The target is large ribosomal subunit protein eL27, from Theria: MGKFMKPGKVALVLAGHYSGGKAIIMKNIDDGTSDRPYSHSLVAGIDCYPRKAIAAMGKKKIAKRSKIKSFVTVYNYNHLMPTRYSVDIPLNKTVISKDVFRDPALKRKARREVKVKFEERYKTGKNKWFFQKLWF

The starting antibody Fv, with its heavy and light chains each numbered sequentially: VH: EVQLVESGGGLVQPGGSLRLSCAASGFTVSNYDMSWVRQAPGKGLEWVSLIEKDGGTTYYADSVKGRFTISRDNSKNTLYLQMNSLRAEDTAVYYCARDEVTEYYAASDVWGQGTLVTVSS VL: DIQMTQSPSSLSASVGDRVTITCQASQDISTFLNWYQQKPGKAPKLLIYDASSLYTGVPSRFSGSGSGTDFTFTISSLQPEDIATYYCQQSLIVPSTFGQGTKVEIK

A model of the two together, with the target as the first chain:
């Protein structure tokens, strides 16, 4: 079996709360672990997508529409559908790790890191498709 | 001059094996996603397999998964498709293609001429 | 998998006619849609990528439009050399599925 998905790959989420959303692969566990004896991935993704803003809107409305809600979680490989596309968003792998699930404070810090980086990238206009919600 | 040339096709009995080669010139195969697409006689195009430029991740159509293996040899600038446990429905012209992948699109911009594989009982 | 439904399966038209081919995806693929031309006995050629962008060297009589699930390919004035089968392909996810093809002939 070859590599499933490499870090930075965009995948579609097929199951769970975030189903229909997009996520970035952070780390793959191809052979599983003792607590998860199956192939799984640590992912960082978008829970609530930003809404489009135009220059005619006031600055306050543009800022509100540019907010992103993020998530960090683990998925079984069969709950992810790989796309052809990757993003180069610089997420801190020290902060965003499996260890965050042992401590609610670490998990909140990881989600904040993802949120800040996603919002920063969104404001540049790069990776536009990643920040658009697919319609099911 | 950018070019892809397939070879290795031929007549084989069901259950047999073949290895297809796709020699590239004018570009480096490891810098692109590379794919195999097949076309049964009188039928449409069917995507078969993909190897990604970064990390070499491989993907297969369900119809060939477990039987076919895509690989590349960077020293020979050549893409391969190892086909095992061949069936009559694998009879097709097999094309290799170079996929240009950017943030905005993925498309097969260079194609080989194809090589015919016939699986006949 | 994403299924691509192409229509019509074949058509005949006169030189100079406007030809329209449609392609429908089974789910939202944004603009990740390509169009290819395949002449008899030849390999496919890329005509249009990203739904509407003309590939280098492709005549301007070819065009594409659409996003989401519904896509259209148009030849504004059919020429004799345009006799071919045309395929759409989604390029969002793996497998990167093709439509069934549309055979275009001259009356």
């Amino acid at each position: 079996m070859g590599k499933f998905m490499k870090p930075g790959k965009v995948a579609l989420v097929l199951a769970g709360h975030y189903s229909g959303g997009k996520a970035i692969i952070m780390k793959n566990i191809d052979d599983g672990t003792s607590d998860r004896p199956y192939s799984h991935s640590l992912v960082a993704g978008i829970d609530c997508y930003p809404r489009k803003a135009i220059a005619a809107m006031g600055k306050k409305k543009i800022a509100k529409r540019s907010k992103i809600k993020s998530f960090v979680t683990v998925y079984n490989y069969n709950h992810l559908m790989p796309t052809r596309y990757s993003v180069d968003i610089p997420l801190n792998k020290t902060v965003i790790s499996k260890d965050v699930f042992r401590d609610p404070a670490l998990k909140r810090k990881a989600r904040r890191e993802v949120k800040v980086k996603f919002e920063e990238r969104y404001k540049t206009g790069k990776n536009k498709w990643f920040f658009q919600k697919l319609w099911f | 001059e950018v070019q892809l040339v397939e070879s290795g096709g031929g007549l084989v009995q069901p259950g047999g094996s073949l290895r297809l080669s796709c020699a590239a010139s004018g570009f480096t195969v490891s810098n692109y996603d590379m794919s195999w697409v097949r076309q049964a006689p009188g039928k449409g195009l069917e995507w078969v397999s993909l190897i990604e430029k970064d990390g070499g991740t491989t993907y297969y159509a369900d119809s060939v998964k477990g039987r076919f293996t895509i690989s590349r040899d960077n020293s020979k600038n050549t893409l391969y498709l190892q086909m095992n446990s061949l069936r009559a429905e694998d009879t097709a012209v097999y094309y290799c293609a170079r996929d240009e992948v950017t943030e905005y699109y993925a498309a097969s911009d260079v194609w080989g001429q194809g090589t015919l594989v016939t699986v006949s009982s | 998998d994403i299924q691509m439904t192409q229509s019509p399966s074949s058509l005949s038209a006169s030189v100079g006619d406007r030809v329209t081919i449609t392609c429908q995806a089974s789910q939202d693929i944004s603009t990740f849609l390509n169009w290819y031309q395949q002449k008899p006995g030849k390999a496919p050629k890329l005509l249009i990528y990203d739904a509407s962008s003309l590939y280098t060297g492709v005549p301007s009589r070819f065009s594409g439009s659409g996003s989401g699930t519904d896509f259209t390919f148009t030849i504004s004035s059919l020429q004799p050399e345009d006799i071919a089968t045309y395929y759409c392909q989604q390029s969002l996810i793996v497998p990167s599925t093709f439509g069934q093809g549309t055979k275009v002939e001259i009356k």

All structures and binding effects here are predicted from computed interfaces rather than measured.

## Step 1

Q: Is predicted binding lower or higher after light Tyr55His?

A: Neither; essentially the same. Neither side chain makes lasting contact with the target, and the starting design remains the current lead.

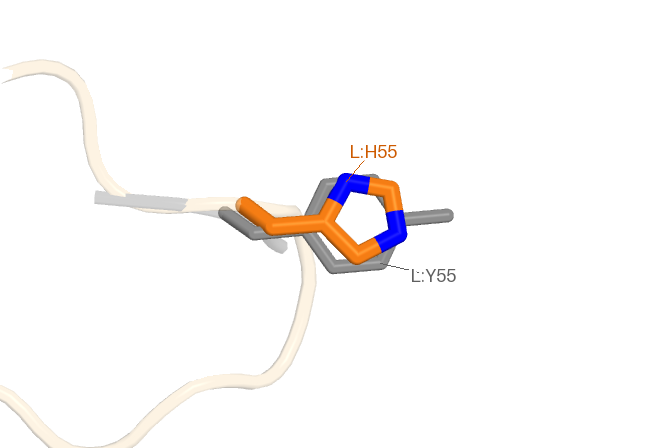
Light Tyr55His, with no target residue close enough to draw; close-ups show old side chains gray, new ones orange and target residues blue. Here and below, any dashes link polar atoms that lie close in one sampled model; the text follows the consensus of the predictions, so the two can differ.

## Step 2

Q: With light Ile93Phe, is the antibody expected to hold the target more firmly?

A: Yes, more firmly. The ring keeps isoleucine's contacts with target Met81 and Thr83 and also reaches Leu12, probably covering this largely nonpolar patch better. Although heavy Glu103 and Ala106 lose some contacts, this becomes the current lead.

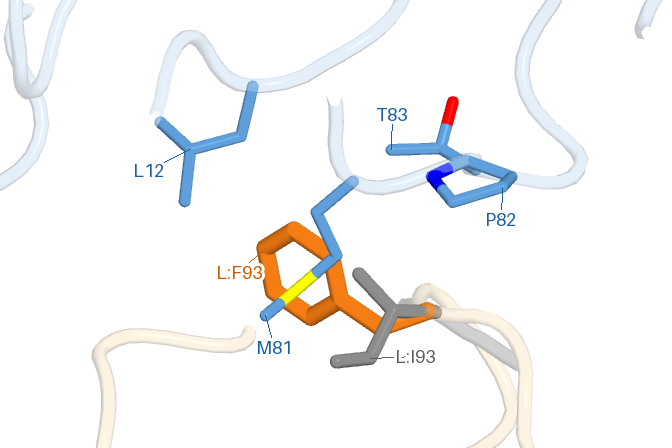
Light Ile93Phe beside target Leu12, Met81 and Thr83.

## Step 3

Q: Does the heavy Gly55Leu + heavy Tyr59Leu + light Val94Ile variant lose predicted affinity?

A: Yes, a great deal. Heavy position 59 trades target Met5 and Pro82 for Phe4, and heavy Leu55 finds no stable partner. Light Ile94 adds contact with target Phe4 and Thr83. Losing the broad tyrosine ring may matter, but no change is isolated.

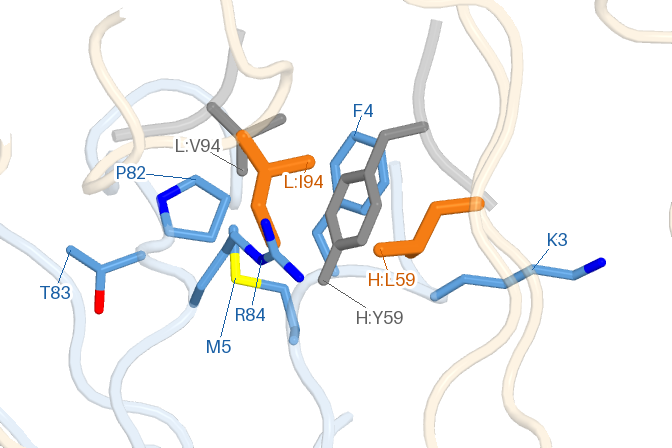
Light Val94Ile + heavy Tyr59Leu near target Phe4, Met5 and Pro82.

## Step 4

Q: Is the modelled effect of heavy Glu103His on affinity positive, negative or null?

A: Essentially null. Glutamate hydrogen-bonds to target Asn127, whereas histidine only grazes that area, suggesting the bond adds little. The current lead keeps glutamate.

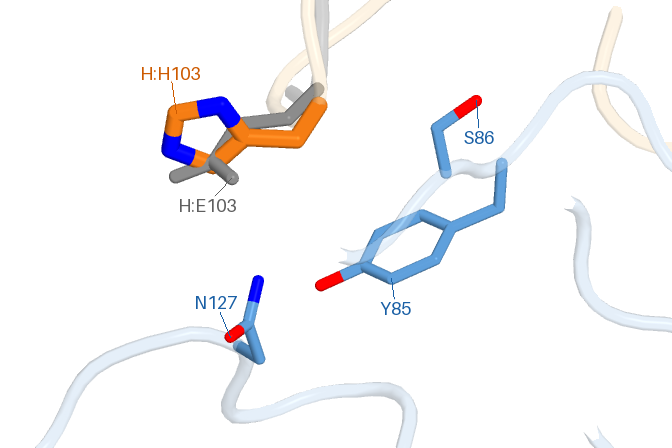
Heavy Glu103His beside target Tyr85, Ser86 and Asn127.

## Step 5

Q: Is computed binding lower or higher after heavy Asp33Asn + heavy Asp99Asn + light Leu92Phe?

A: Much lower. In the current lead, both aspartates form salt bridges with target Arg84, and light Leu92 rests against target Thr83 and Trp129. Removing both negative charges is a plausible cause, but the variant cannot be placed reliably, so its contacts are unknown.

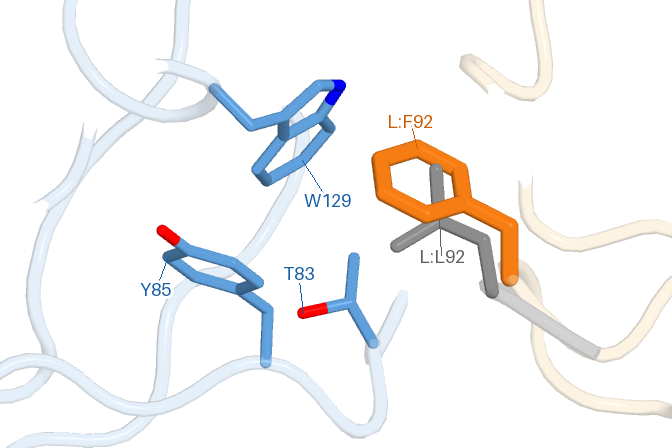
Light Leu92Phe, overlaid on the earlier pose, near target Thr83, Tyr85 and Trp129.

## Step 6

Q: Would heavy Leu50Ile + heavy Asp99Leu + light Phe93Tyr give a firmer predicted hold?

A: No, a far weaker one, with no dependable pose. Heavy Leu50 and Asp99 both contact target Arg84 beforehand, and leucine cannot replace the salt bridge. Light Tyr93 also adds a hydroxyl to a ring that meets nonpolar residues. Any of these could contribute.

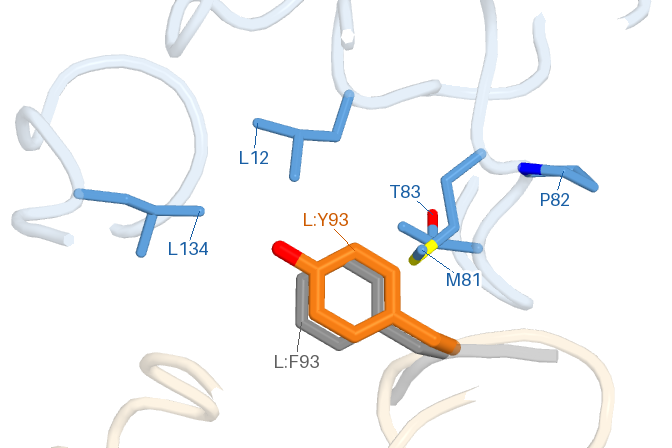
Light Phe93Tyr beside target Leu12, Met81 and Thr83.

## Step 7

Q: Does the heavy Tyr104Asp + light Phe32Arg variant lose modelled affinity?

A: No, it gains affinity and becomes the current lead. Light Arg32 lies against target Tyr85 and Trp129 as phenylalanine does, and a cation can suit aromatic faces. Heavy position 104 goes from no lasting contact to brushing target Tyr85, while heavy Glu103 and Ala106 regain hydrogen bonds. Neither change can be credited alone.

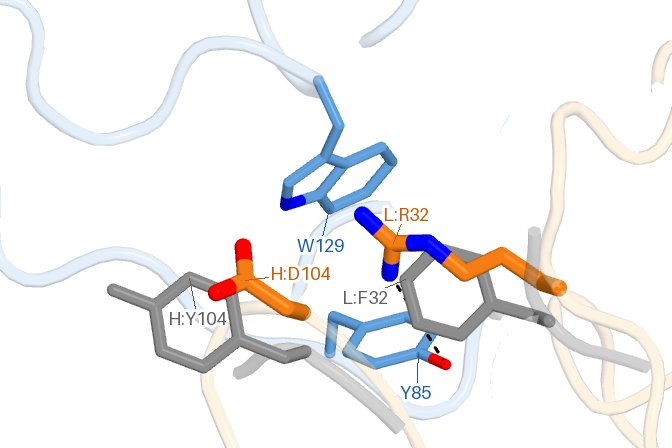
Light Phe32Arg + heavy Tyr104Asp with target Tyr85 and Trp129.

## Step 8

Q: Is the predicted effect of heavy Leu50Asp + light Val94Phe positive, negative or null?

A: Strongly negative. Heavy position 50 swaps packing against target Arg84 for a salt bridge, and light Phe94 adds target Phe4 and Thr83, while heavy Tyr59 leaves target Pro82. Another acid near the arginine may be costly to bury, or the ring may crowd its neighbours.

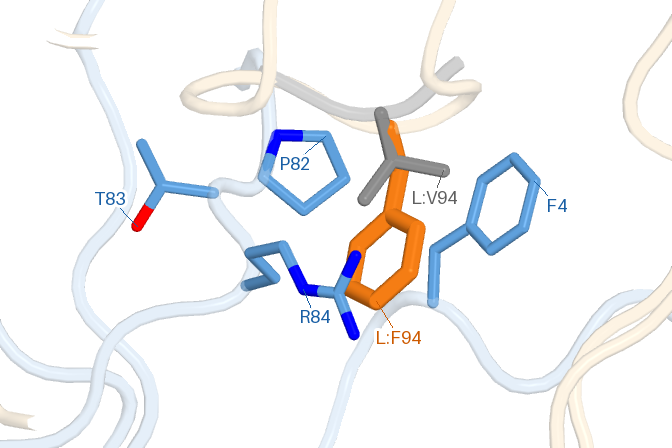
Light Val94Phe among target Phe4, Pro82, Thr83 and Arg84.

## Step 9

Q: Is expected binding lower or higher after heavy Asp99Tyr + light Gln27Gly + light Leu92Tyr?

A: Much lower, and the new arrangement is uncertain. The changes remove a charged partner of target Arg84 and the side chain touching target Phe136, and enlarge the residue beside target Tyr85, Trp129 and Leu134. Their costs cannot be separated.

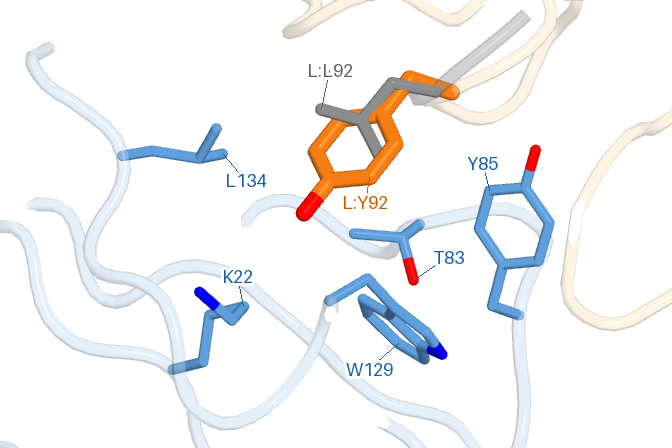
Light Leu92Tyr near target Tyr85, Trp129 and Leu134.

## Step 10

Q: With heavy Thr57Ser + light Arg32Pro, is the antibody predicted to hold on more firmly?

A: No, far less firmly. Light Pro32 keeps target Tyr85 but loses Trp129, and heavy Ser57 here lacks threonine's hydrogen bond to the target Phe4 backbone. Proline's short reach and rigidity may be responsible, though this step does not isolate it.

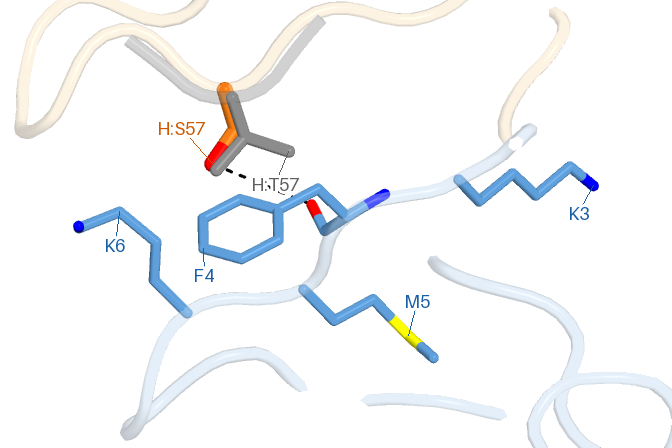
Heavy Thr57Ser near target Phe4 and Lys6.

## Step 11

Q: Does the heavy Asp54Ser + heavy Asp99Gly variant lose computed affinity?

A: Yes, severely. One replaced aspartate rests against target Lys6 and the other pairs with target Arg84. Lost charge complementarity is a likely explanation, although there is no trustworthy pose to check it against.

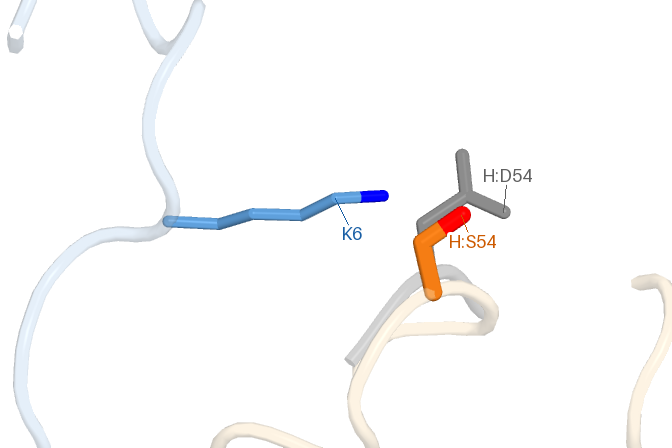
Heavy Asp54Ser, overlaid on the earlier pose, beside target Lys6.

## Step 12

Q: Is the modelled effect of heavy Gly56Arg + light Ser91Leu positive, negative or null?

A: Negative. Heavy position 56 only skims target Lys3 either way. Light Leu91 meets target Arg84, but both it and heavy Ala106 lose backbone hydrogen bonds to target Tyr85, suggesting that extra bulk disturbs this polar network.

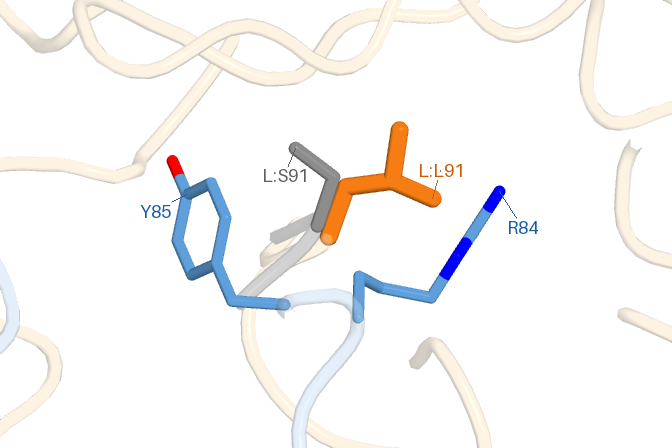
Light Ser91Leu beside target Arg84 and Tyr85.

## Step 13

Q: Is predicted binding lower or higher after heavy Tyr105Phe + light Leu92Gln?

A: Much lower, with the new contacts unresolved. Heavy Tyr105 hardly reaches the target, whereas light Leu92 nestles among target Thr83, Tyr85, Trp129 and Leu134. A polar amide in that mostly hydrophobic site is the likelier, though unproven, cause.

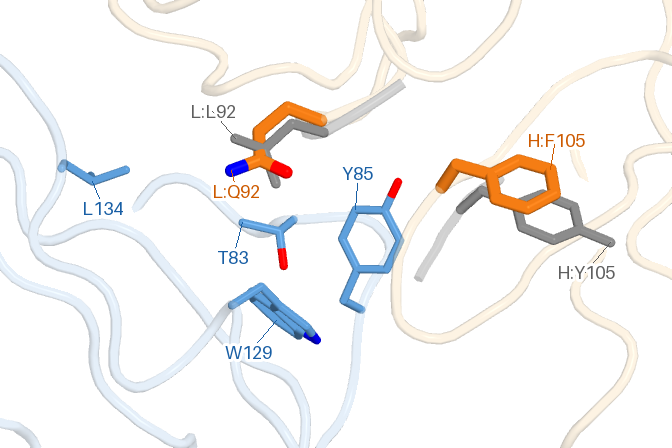
Light Leu92Gln + heavy Tyr105Phe near target Tyr85, Trp129 and Leu134.

## Step 14

Q: Would heavy Glu103Tyr + light Phe93Ile give a firmer modelled hold?

A: No, a weaker one. Heavy position 103 moves from target Asn127 to Ser86, Val87 and Asp88. Light Ile93 loses target Leu12, and light Val94 loses its backbone bond to target Pro82. This agrees with step 2, although the tyrosine may also contribute.

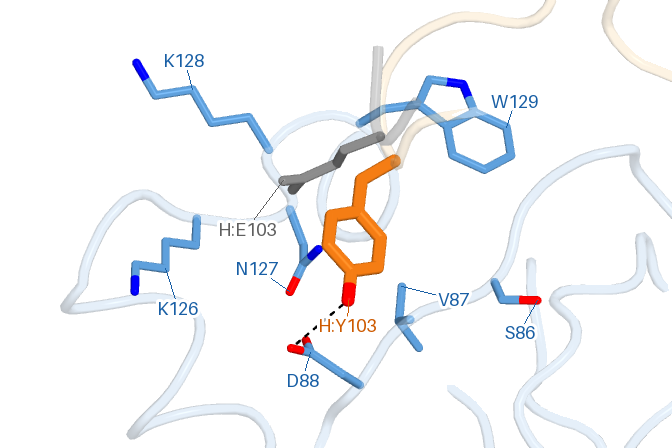
Heavy Glu103Tyr near target Ser86, Val87, Asp88 and Asn127.

## Step 15

Q: Does the heavy Thr57Ser variant lose predicted affinity?

A: No, affinity is roughly preserved, and the current lead stands. Serine keeps the hydrogen bond to the target Phe4 backbone, so threonine's methyl seems dispensable. This points to proline as the main problem in step 10.

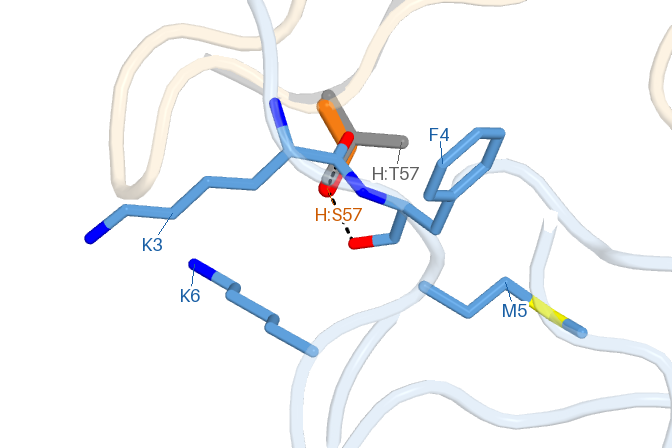
Heavy Thr57Ser beside target Lys3, Phe4, Met5 and Lys6.

## Step 16

Q: Is the computed effect of heavy Gly55Ile + heavy Thr57Ser + light Leu92Met positive, negative or null?

A: Positive, and all three enter the current lead. Heavy Ile55 leans on target Lys6, which glycine only grazes, as heavy Asp54 loses that contact. Heavy Ser57 keeps its hydrogen bond. Flexible, nonpolar light Met92 gives up target Thr83 but retains Tyr85, Trp129 and Leu134. Since serine alone is neutral, the gain probably comes from isoleucine, methionine or both.

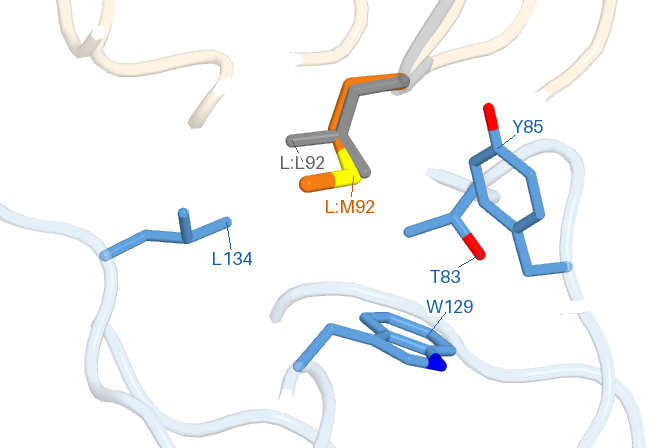
Light Leu92Met among target Tyr85, Trp129 and Leu134.

## Step 17

Q: Is expected binding lower or higher after heavy Ser57Phe + light Asp28Tyr?

A: Much lower. Both rings touch the target, but hydrogen bonds to its backbone at Phe4 and Trp135 disappear, and heavy Ile55 loses target Lys6. Bulk apparently cannot replace these polar contacts.

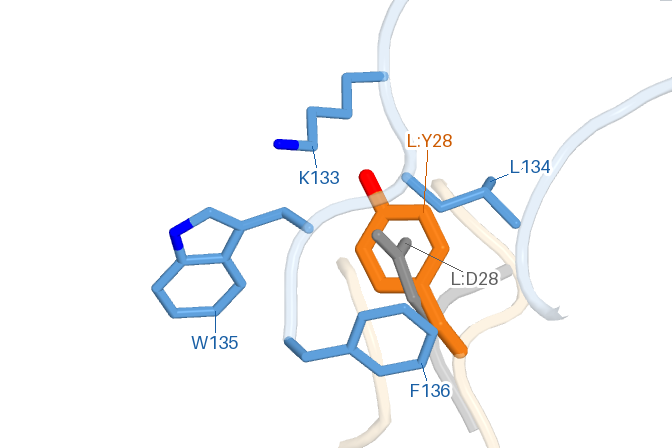
Light Asp28Tyr beside target Leu134, Trp135 and Phe136.

## The resulting design

The best design comes from step 16 and is predicted to bind far better than the start. It carries heavy Gly55Ile + Thr57Ser + Tyr104Asp and light Phe32Arg + Leu92Met + Ile93Phe.

Its sequence: VH: EVQLVESGGGLVQPGGSLRLSCAASGFTVSNYDMSWVRQAPGKGLEWVSLIEKDIGSTYYADSVKGRFTISRDNSKNTLYLQMNSLRAEDTAVYYCARDEVTEDYAASDVWGQGTLVTVSS VL: DIQMTQSPSSLSASVGDRVTITCQASQDISTRLNWYQQKPGKAPKLLIYDASSLYTGVPSRFSGSGSGTDFTFTISSLQPEDIATYYCQQSMFVPSTFGQGTKVEIK

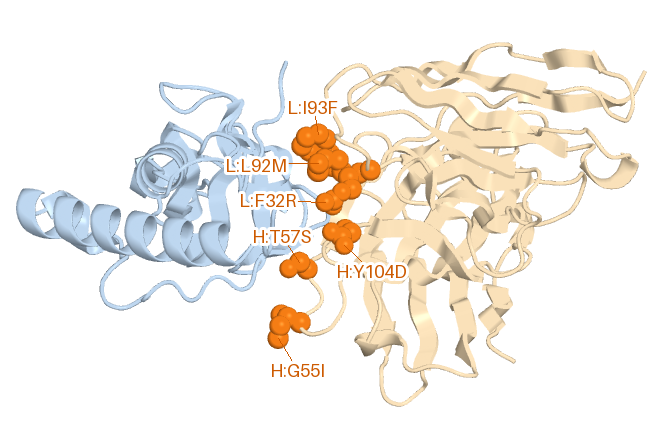
The final complex, with the target pale blue, the antibody pale orange and changed side chains as orange spheres.

The predictions favor an interface centred on target Arg84, with acids at heavy 33 and 99 and leucine at heavy 50. Next to it, target Tyr85 and Trp129 suit a long or flat side chain at light 32, such as arginine, and leucine or methionine at light 92. Small serine at light 91 goes with intact hydrogen bonds to target Tyr85. Phenylalanine at light 93, reaching target Leu12 and Met81, is the only gain traced to a single change.

Toward the target's ends, the predictions favor a small hydroxyl at heavy 57, tyrosine at heavy 59, aspartate at light 28 and possibly isoleucine at heavy 55. The cautions rest on combined changes: avoid removing the acids around target Arg84, proline at light 32, polar or aromatic residues at light 92, and extra bulk at light 91 or 94, even where it adds contacts.